Target, a blue-light sensor using FAD (BLUF) from Erythrobacteraceae, possibly a single domain of the protein: MEQVLYSSIARKGLGSDEVFTIIQTASRLNPQRDITCFLIFRDGRFLQLVEGPGHELDRLIDDLLGDPRHHSLEVLERTQIDARSFPNWRMKRVSRSTGQSALDEIREGLSSNPSGEAVMDAIDEFLETTAA

Starting design, a 77-residue minibinder: QNNEEKIDELFEELTSLMRRLRRLSSSDKIEEALDKLVEKYTEQDQKIDDEEAKLKVLEIYAAIFNDLIKELEKKKQ

The site on the target comprised a helix presenting Ser16, Asp17, Phe20, Thr21, Ile23, Gln24 and Arg28, and a neighboring, largely basic stretch from Arg90 to Thr98. The binder's first helix lay along the target helix, and its second reached across to the basic stretch. All structures and binding effects described here were computed, and none was measured experimentally.

Each candidate carried one or two binder mutations and was compared with the current lead, initially the starting design. Only mutations from candidates predicted to improve on the lead were carried forward.

## Candidate 1

On the matter of p.Thr15Ala, predicted binding was essentially unaffected. Thr15, in the binder's first helix, only grazed target Asp17, Phe20 and Thr21, and alanine did the same. Binder Glu31 gained a hydrogen bond to the backbone of target Ser16. The threonine hydroxyl appeared to contribute little in this design.

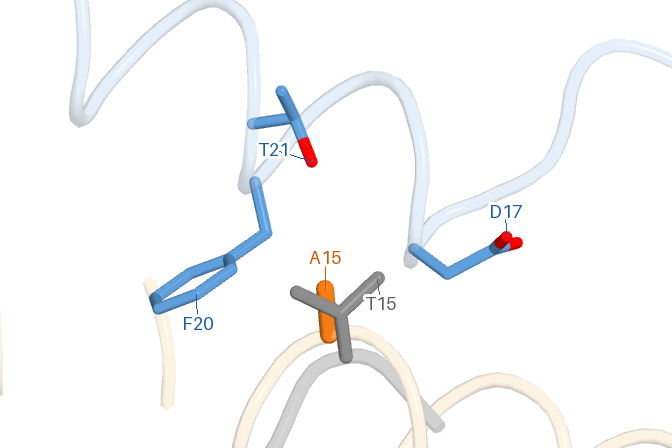
The p.Thr15Ala site near target Asp17, Phe20 and Thr21, with the old side chain in gray, the new one in orange and target residues in blue. Only one of the repeated predictions is pictured each time, with dashes for its possible hydrogen bonds; the text counts only contacts that most of the models share.

## Candidate 2

Against the target, the p.Phe11Arg/p.Lys54Val form was predicted to perform worse than the current lead. Phe11, in the binder's first helix, had rested against target Phe20, Thr21 and Gln24, while Lys54, in the third, lay near the similarly charged target Arg90. The candidate could not be placed reliably, leaving its contacts unknown. A long, positive side chain at position 11 may have suited that uncharged patch poorly, but the two mutations could not be separated.

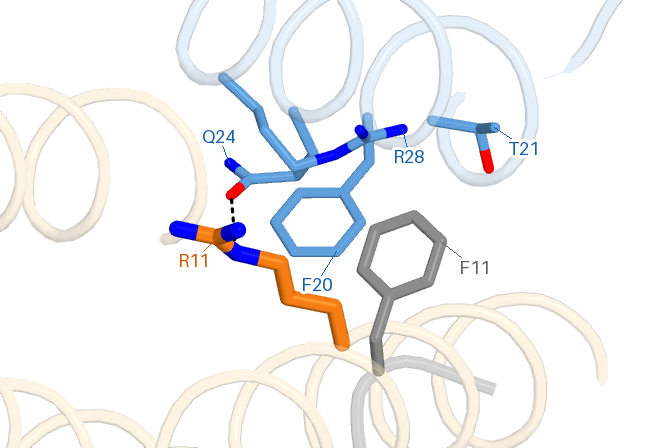
The p.Phe11Arg site with target Phe20, Thr21, Gln24 and Arg28.

## Candidate 3

The computed verdict on p.Arg19Ser was reduced binding. Arg19, in the binder's first helix, had formed a salt bridge with target Asp17. Serine is short and neutral and cannot make such a pair, which plausibly accounted for the decline, although the mutant's position on the target was uncertain.

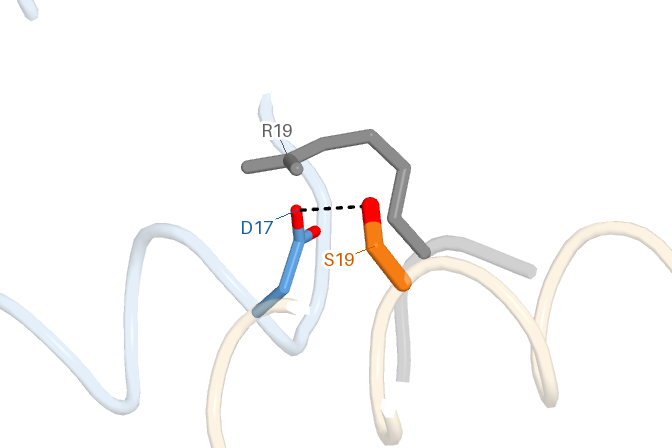
The p.Arg19Ser site with target Asp17.

## Candidate 4

For p.Lys36Glu, modelled binding was about the same. Lys36, in the binder's second helix, had made only marginal contact with target Ser97. No dependable arrangement emerged for the mutant complex, so the apparent tolerance of this charge reversal remained tentative.

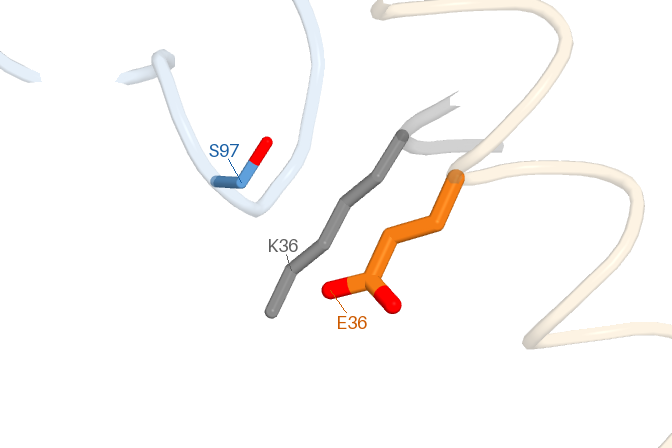
The p.Lys36Glu site with target Ser97.

## Candidate 5

The p.Lys36His form was expected to perform on a par with the current lead. Histidine, like lysine, merely brushed target Ser97. Together with the glutamate result, this suggested that binder position 36 was too peripheral for its charge or shape to matter much.

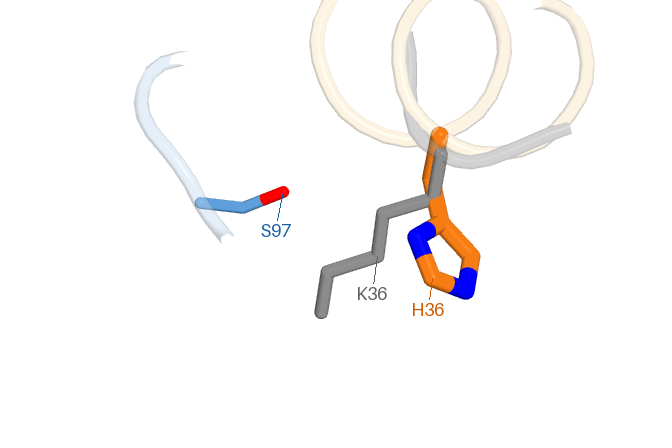
The p.Lys36His site with target Ser97.

## Candidate 6

The verdict on p.Phe11Thr was little change in predicted binding. Threonine kept contact with target Phe20 and Gln24, lost Thr21 and added a hydrogen bond to Gln24. Binder Leu34 also lost contact with target Ser16. An aromatic ring therefore seemed dispensable at binder position 11, where a smaller, polar side chain served about equally well.

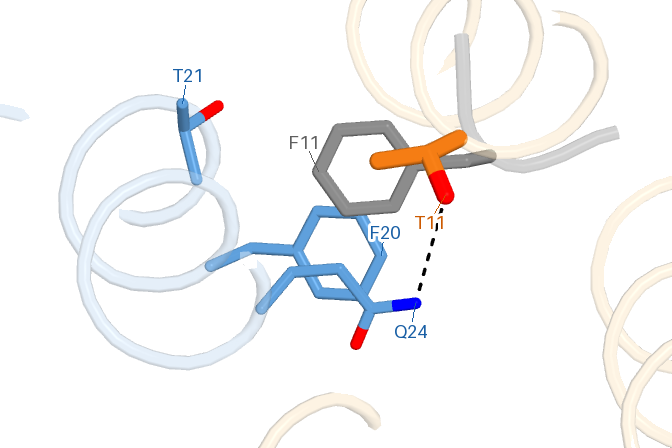
The p.Phe11Thr site with target Phe20, Thr21 and Gln24.

## Candidate 7

With p.Asp35Ser, computed binding was largely unaffected. Asp35, in the binder's second helix, had hydrogen-bonded to target Ser16 and paired with target Arg93. Ser35 made only a backbone hydrogen bond to Ser16. Binder Glu39 took over the Arg93 salt bridge, giving up its hydrogen bonds to target Ser95 and Ser97. At target Ser16, binder Glu31 gained a hydrogen bond and binder Leu34 lost contact. The neighboring acid may thus have compensated for the missing one.

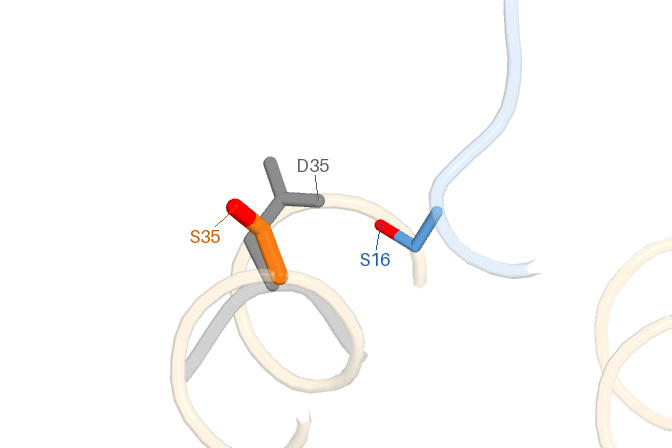
The p.Asp35Ser site with target Ser16, the old binder being superimposed on the new pose.

## Candidate 8

Against the target, the p.Thr42Asn form was predicted to outperform the current lead. Thr42, in the binder's second helix, had contacted only target Ile23. Asparagine kept that contact, lay against target Arg93 and hydrogen-bonded to the backbone of target Met91 and Arg93. Its amide reaches farther than a threonine hydroxyl and can both donate and accept hydrogen bonds, which probably suited the exposed backbone of this loop.

Binder Asp45 and Gln46 also gained hydrogen bonds with target Arg90, and binder Met18 met target Ser16 as binder Leu34 lost it. This candidate became the current lead.

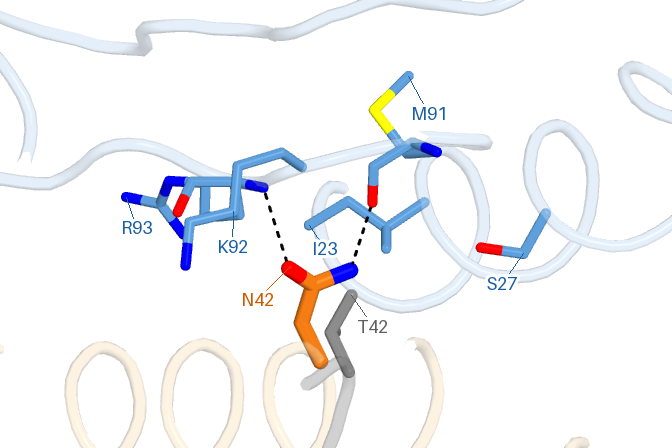
The p.Thr42Asn site with target Ile23, Ser27, Met91, Lys92 and Arg93.

## Candidate 9

The computed verdict on p.Asp8Glu/p.Glu31Phe was greatly reduced binding. Asp8, in the binder's first helix, had paired with target Arg28, and Glu31, in the second, had hydrogen-bonded to the side chain and backbone of target Ser16. The mutant complex could not be modelled with confidence. Since glutamate preserves the charge at position 8, whereas phenylalanine is bulky and cannot replace the hydrogen bonds at 31, the latter was the likelier cause. Neither mutation was tested alone.

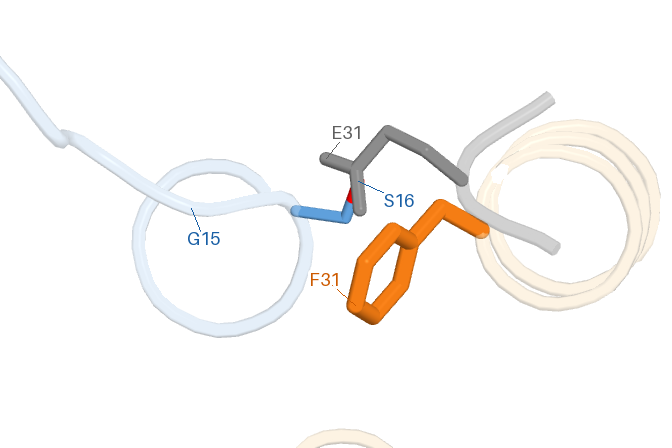
The p.Glu31Phe site with target Gly15 and Ser16.

## Candidate 10

On the matter of p.Asp8Leu/p.Glu39Ser, predicted binding improved. Leu8 replaced the salt bridge to target Arg28 with a packing contact, which the hydrocarbon portion of an arginine can support. In the binder's second helix, Glu39 had hydrogen-bonded to target Ser95, Ser97 and Thr98. Serine retained only the bond to Ser95, and binder Glu43 came to rest against target Thr98.

The gain despite lost polar contacts might have reflected the cost of stripping water from charged groups, but it could not be assigned to either mutation. Both were carried forward.

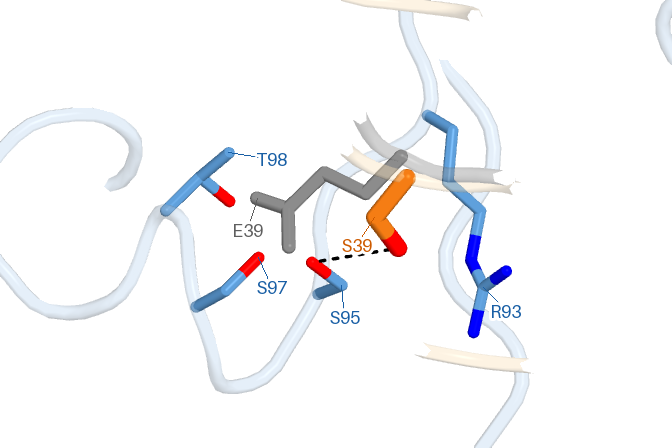
The p.Glu39Ser site with target Arg93, Ser95, Ser97 and Thr98.

## Candidate 11

The p.Leu14Ile form was predicted to bind better than the current lead, and replaced it. Both side chains, in the binder's first helix, lay against target Phe20. The contacts did not explain the gain, although isoleucine, branched closer to the backbone, may have fitted the ring more closely.

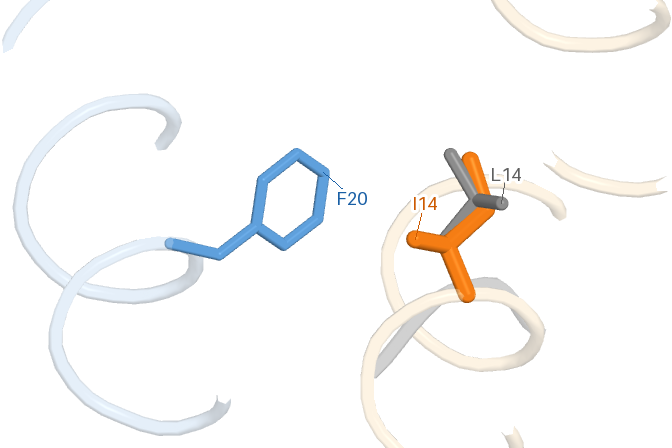
The p.Leu14Ile site with target Phe20.

## Candidate 12

The verdict on p.Lys29Glu was essentially unchanged binding in the model. Neither residue at this second-helix position of the binder held a persistent contact with the target, consistent with the neutral charge reversal. A salt bridge appeared between binder Glu43 and target Lys92, without evident benefit.

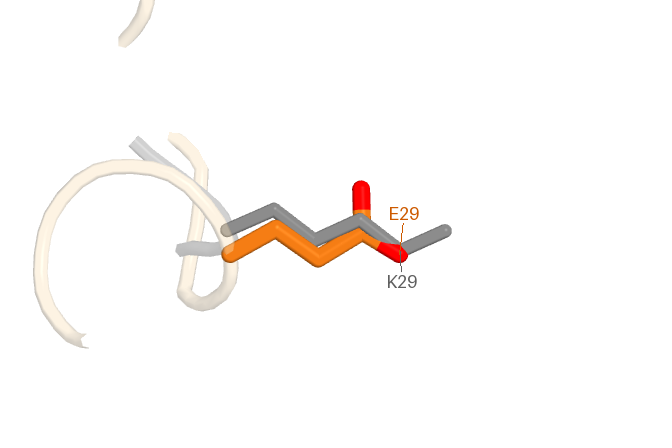
The p.Lys29Glu site, with no target residue near enough to be drawn.

## Candidate 13

For p.Ile48Thr, predicted binding suffered. Ile48, in the loop after the binder's second helix, had hydrogen-bonded through its backbone to target Arg90, whereas threonine made no lasting target contact. Because the backbone atoms are the same in both, the effect was presumably indirect, with the larger hydrophobic side chain helping to hold the loop in position.

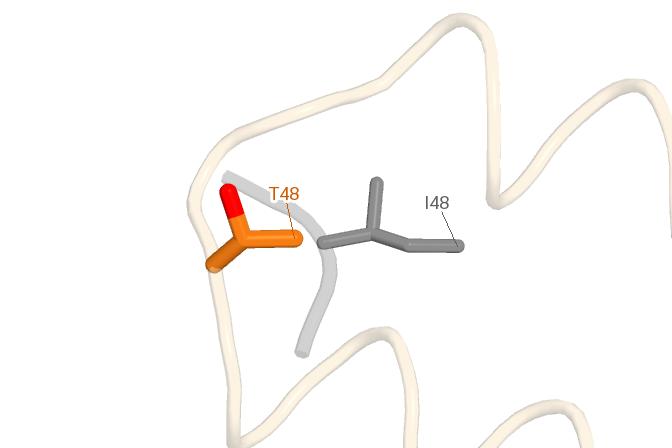
The p.Ile48Thr site, with the old binder superimposed on the new pose and no target residue near enough to be drawn.

## Candidate 14

Against the target, the p.Phe11Ala form was computed to perform better than the current lead, and it became the new lead. Alanine still contacted target Phe20 and Gln24, as phenylalanine had. Binder Arg19 and Arg22 gained packing against target Asp17. At target Arg90, binder Gln46 gained a backbone hydrogen bond while binder Asp45 lost a salt bridge.

Removing the ring may have let the first helix settle more closely. This would fit the neutral result for intermediate-sized threonine and the decline of the arginine-containing pair, though both were tested in the starting design.

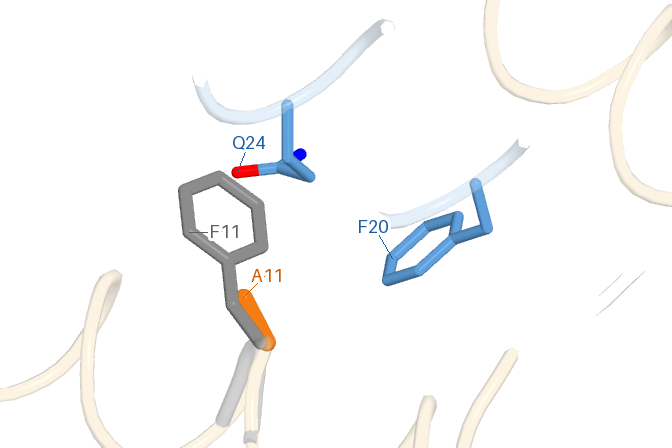
The p.Phe11Ala site with target Phe20 and Gln24.

## Candidate 15

The predicted verdict on p.Glu31Asp was little change in binding. The shorter acid kept the hydrogen bonds to the side chain and backbone of target Ser16 but no longer packed against it, and binder Arg22 lost its packing against target Asp17. Read alongside the phenylalanine-containing pair, this suggested that hydrogen bonding mattered more than length at binder position 31.

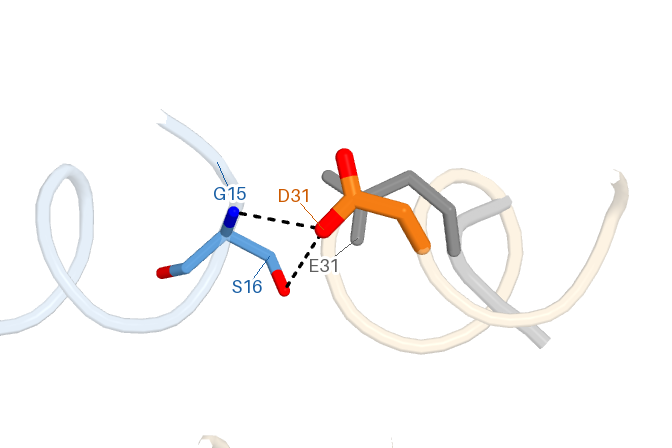
The p.Glu31Asp site with target Gly15 and Ser16.

## Candidate 16

With p.Lys54Arg, modelled binding was much the same. Arginine added packing against target Arg90 but preserved the proximity of like charges. Binder Asp45 regained its salt bridge to that residue, while binder Thr15 and Arg19 lost packing against target Asp17, as did binder Asn42 against target Ile23. These changes may have offset one another.

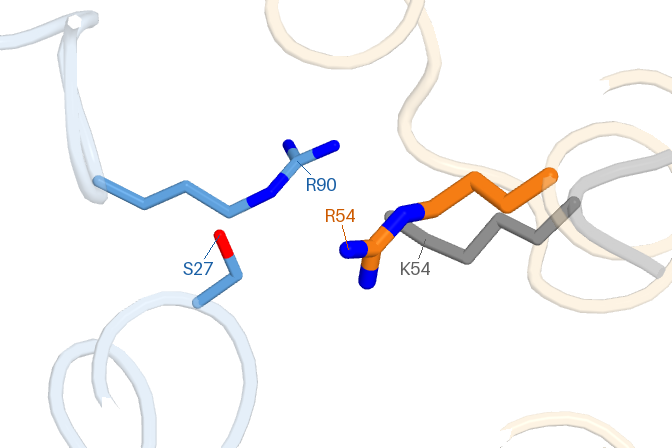
The p.Lys54Arg site with target Ser27 and Arg90.

## Candidate 17

The p.Asp28Arg form was predicted to perform about as well as the current lead. Binder position 28, in the second helix, had no sustained target contact with either charge, which probably explained the tolerance. Nearby, binder Glu31 lost its packing against target Ser16.

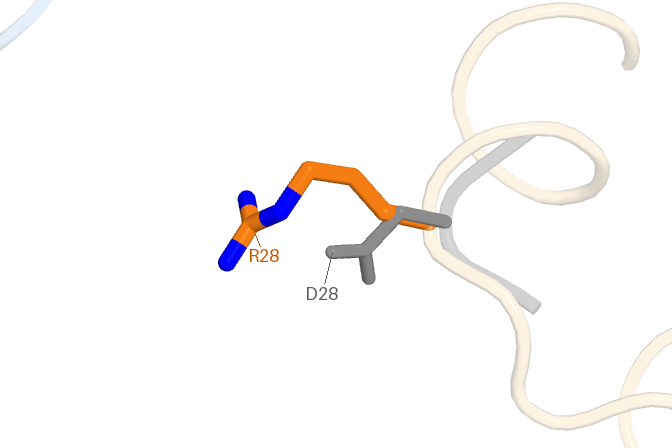
The p.Asp28Arg site, with no target residue near enough to be drawn.

## Final design

The best design overall was candidate 14, carrying p.Asp8Leu/p.Phe11Ala/p.Leu14Ile/p.Glu39Ser/p.Thr42Asn. It was predicted to bind far better than the starting design, and its interface was modelled with confidence.

Final sequence: QNNEEKILELAEEITSLMRRLRRLSSSDKIEEALDKLVSKYNEQDQKIDDEEAKLKVLEIYAAIFNDLIKELEKKKQ

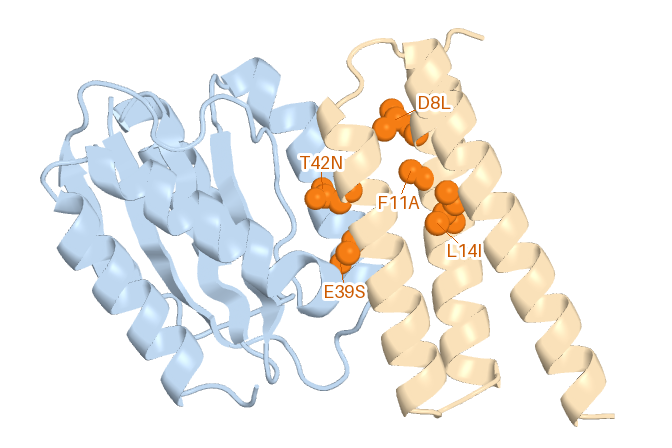
The whole final complex, with the target in pale blue, the binder in pale orange and side chains differing from the start as orange spheres.

Along the target helix, the predictions favored a largely hydrophobic surface around Phe20, supplied by binder Ala11, Ile14, Met18, Val38, Tyr41 and Leu58, with a small side chain at 11 and isoleucine over leucine at 14. Polar partners flanked this patch: binder Arg19 and Arg22 paired with target Asp17, and either acid at binder position 31 hydrogen-bonded to target Ser16.

Along the target's basic stretch, they favored hydrogen bonds to the backbone, notably from asparagine at binder position 42, accompanied by Gln46. Binder Asp35, Glu43 and Asp49 paired with target Arg93, Lys92 and Arg90, respectively, although Asp35 was replaceable while Glu39 was present. Leucine at binder position 8 and serine at 39 were favored as a pair, and charge mattered little at binder positions 28, 29 and, less certainly, 36.

The predictions argued against replacing binder Arg19 with a short neutral residue or binder Ile48 with a smaller polar one. On the weaker evidence of paired mutations, they also argued against arginine at binder position 11 and a bulky nonpolar ring at 31.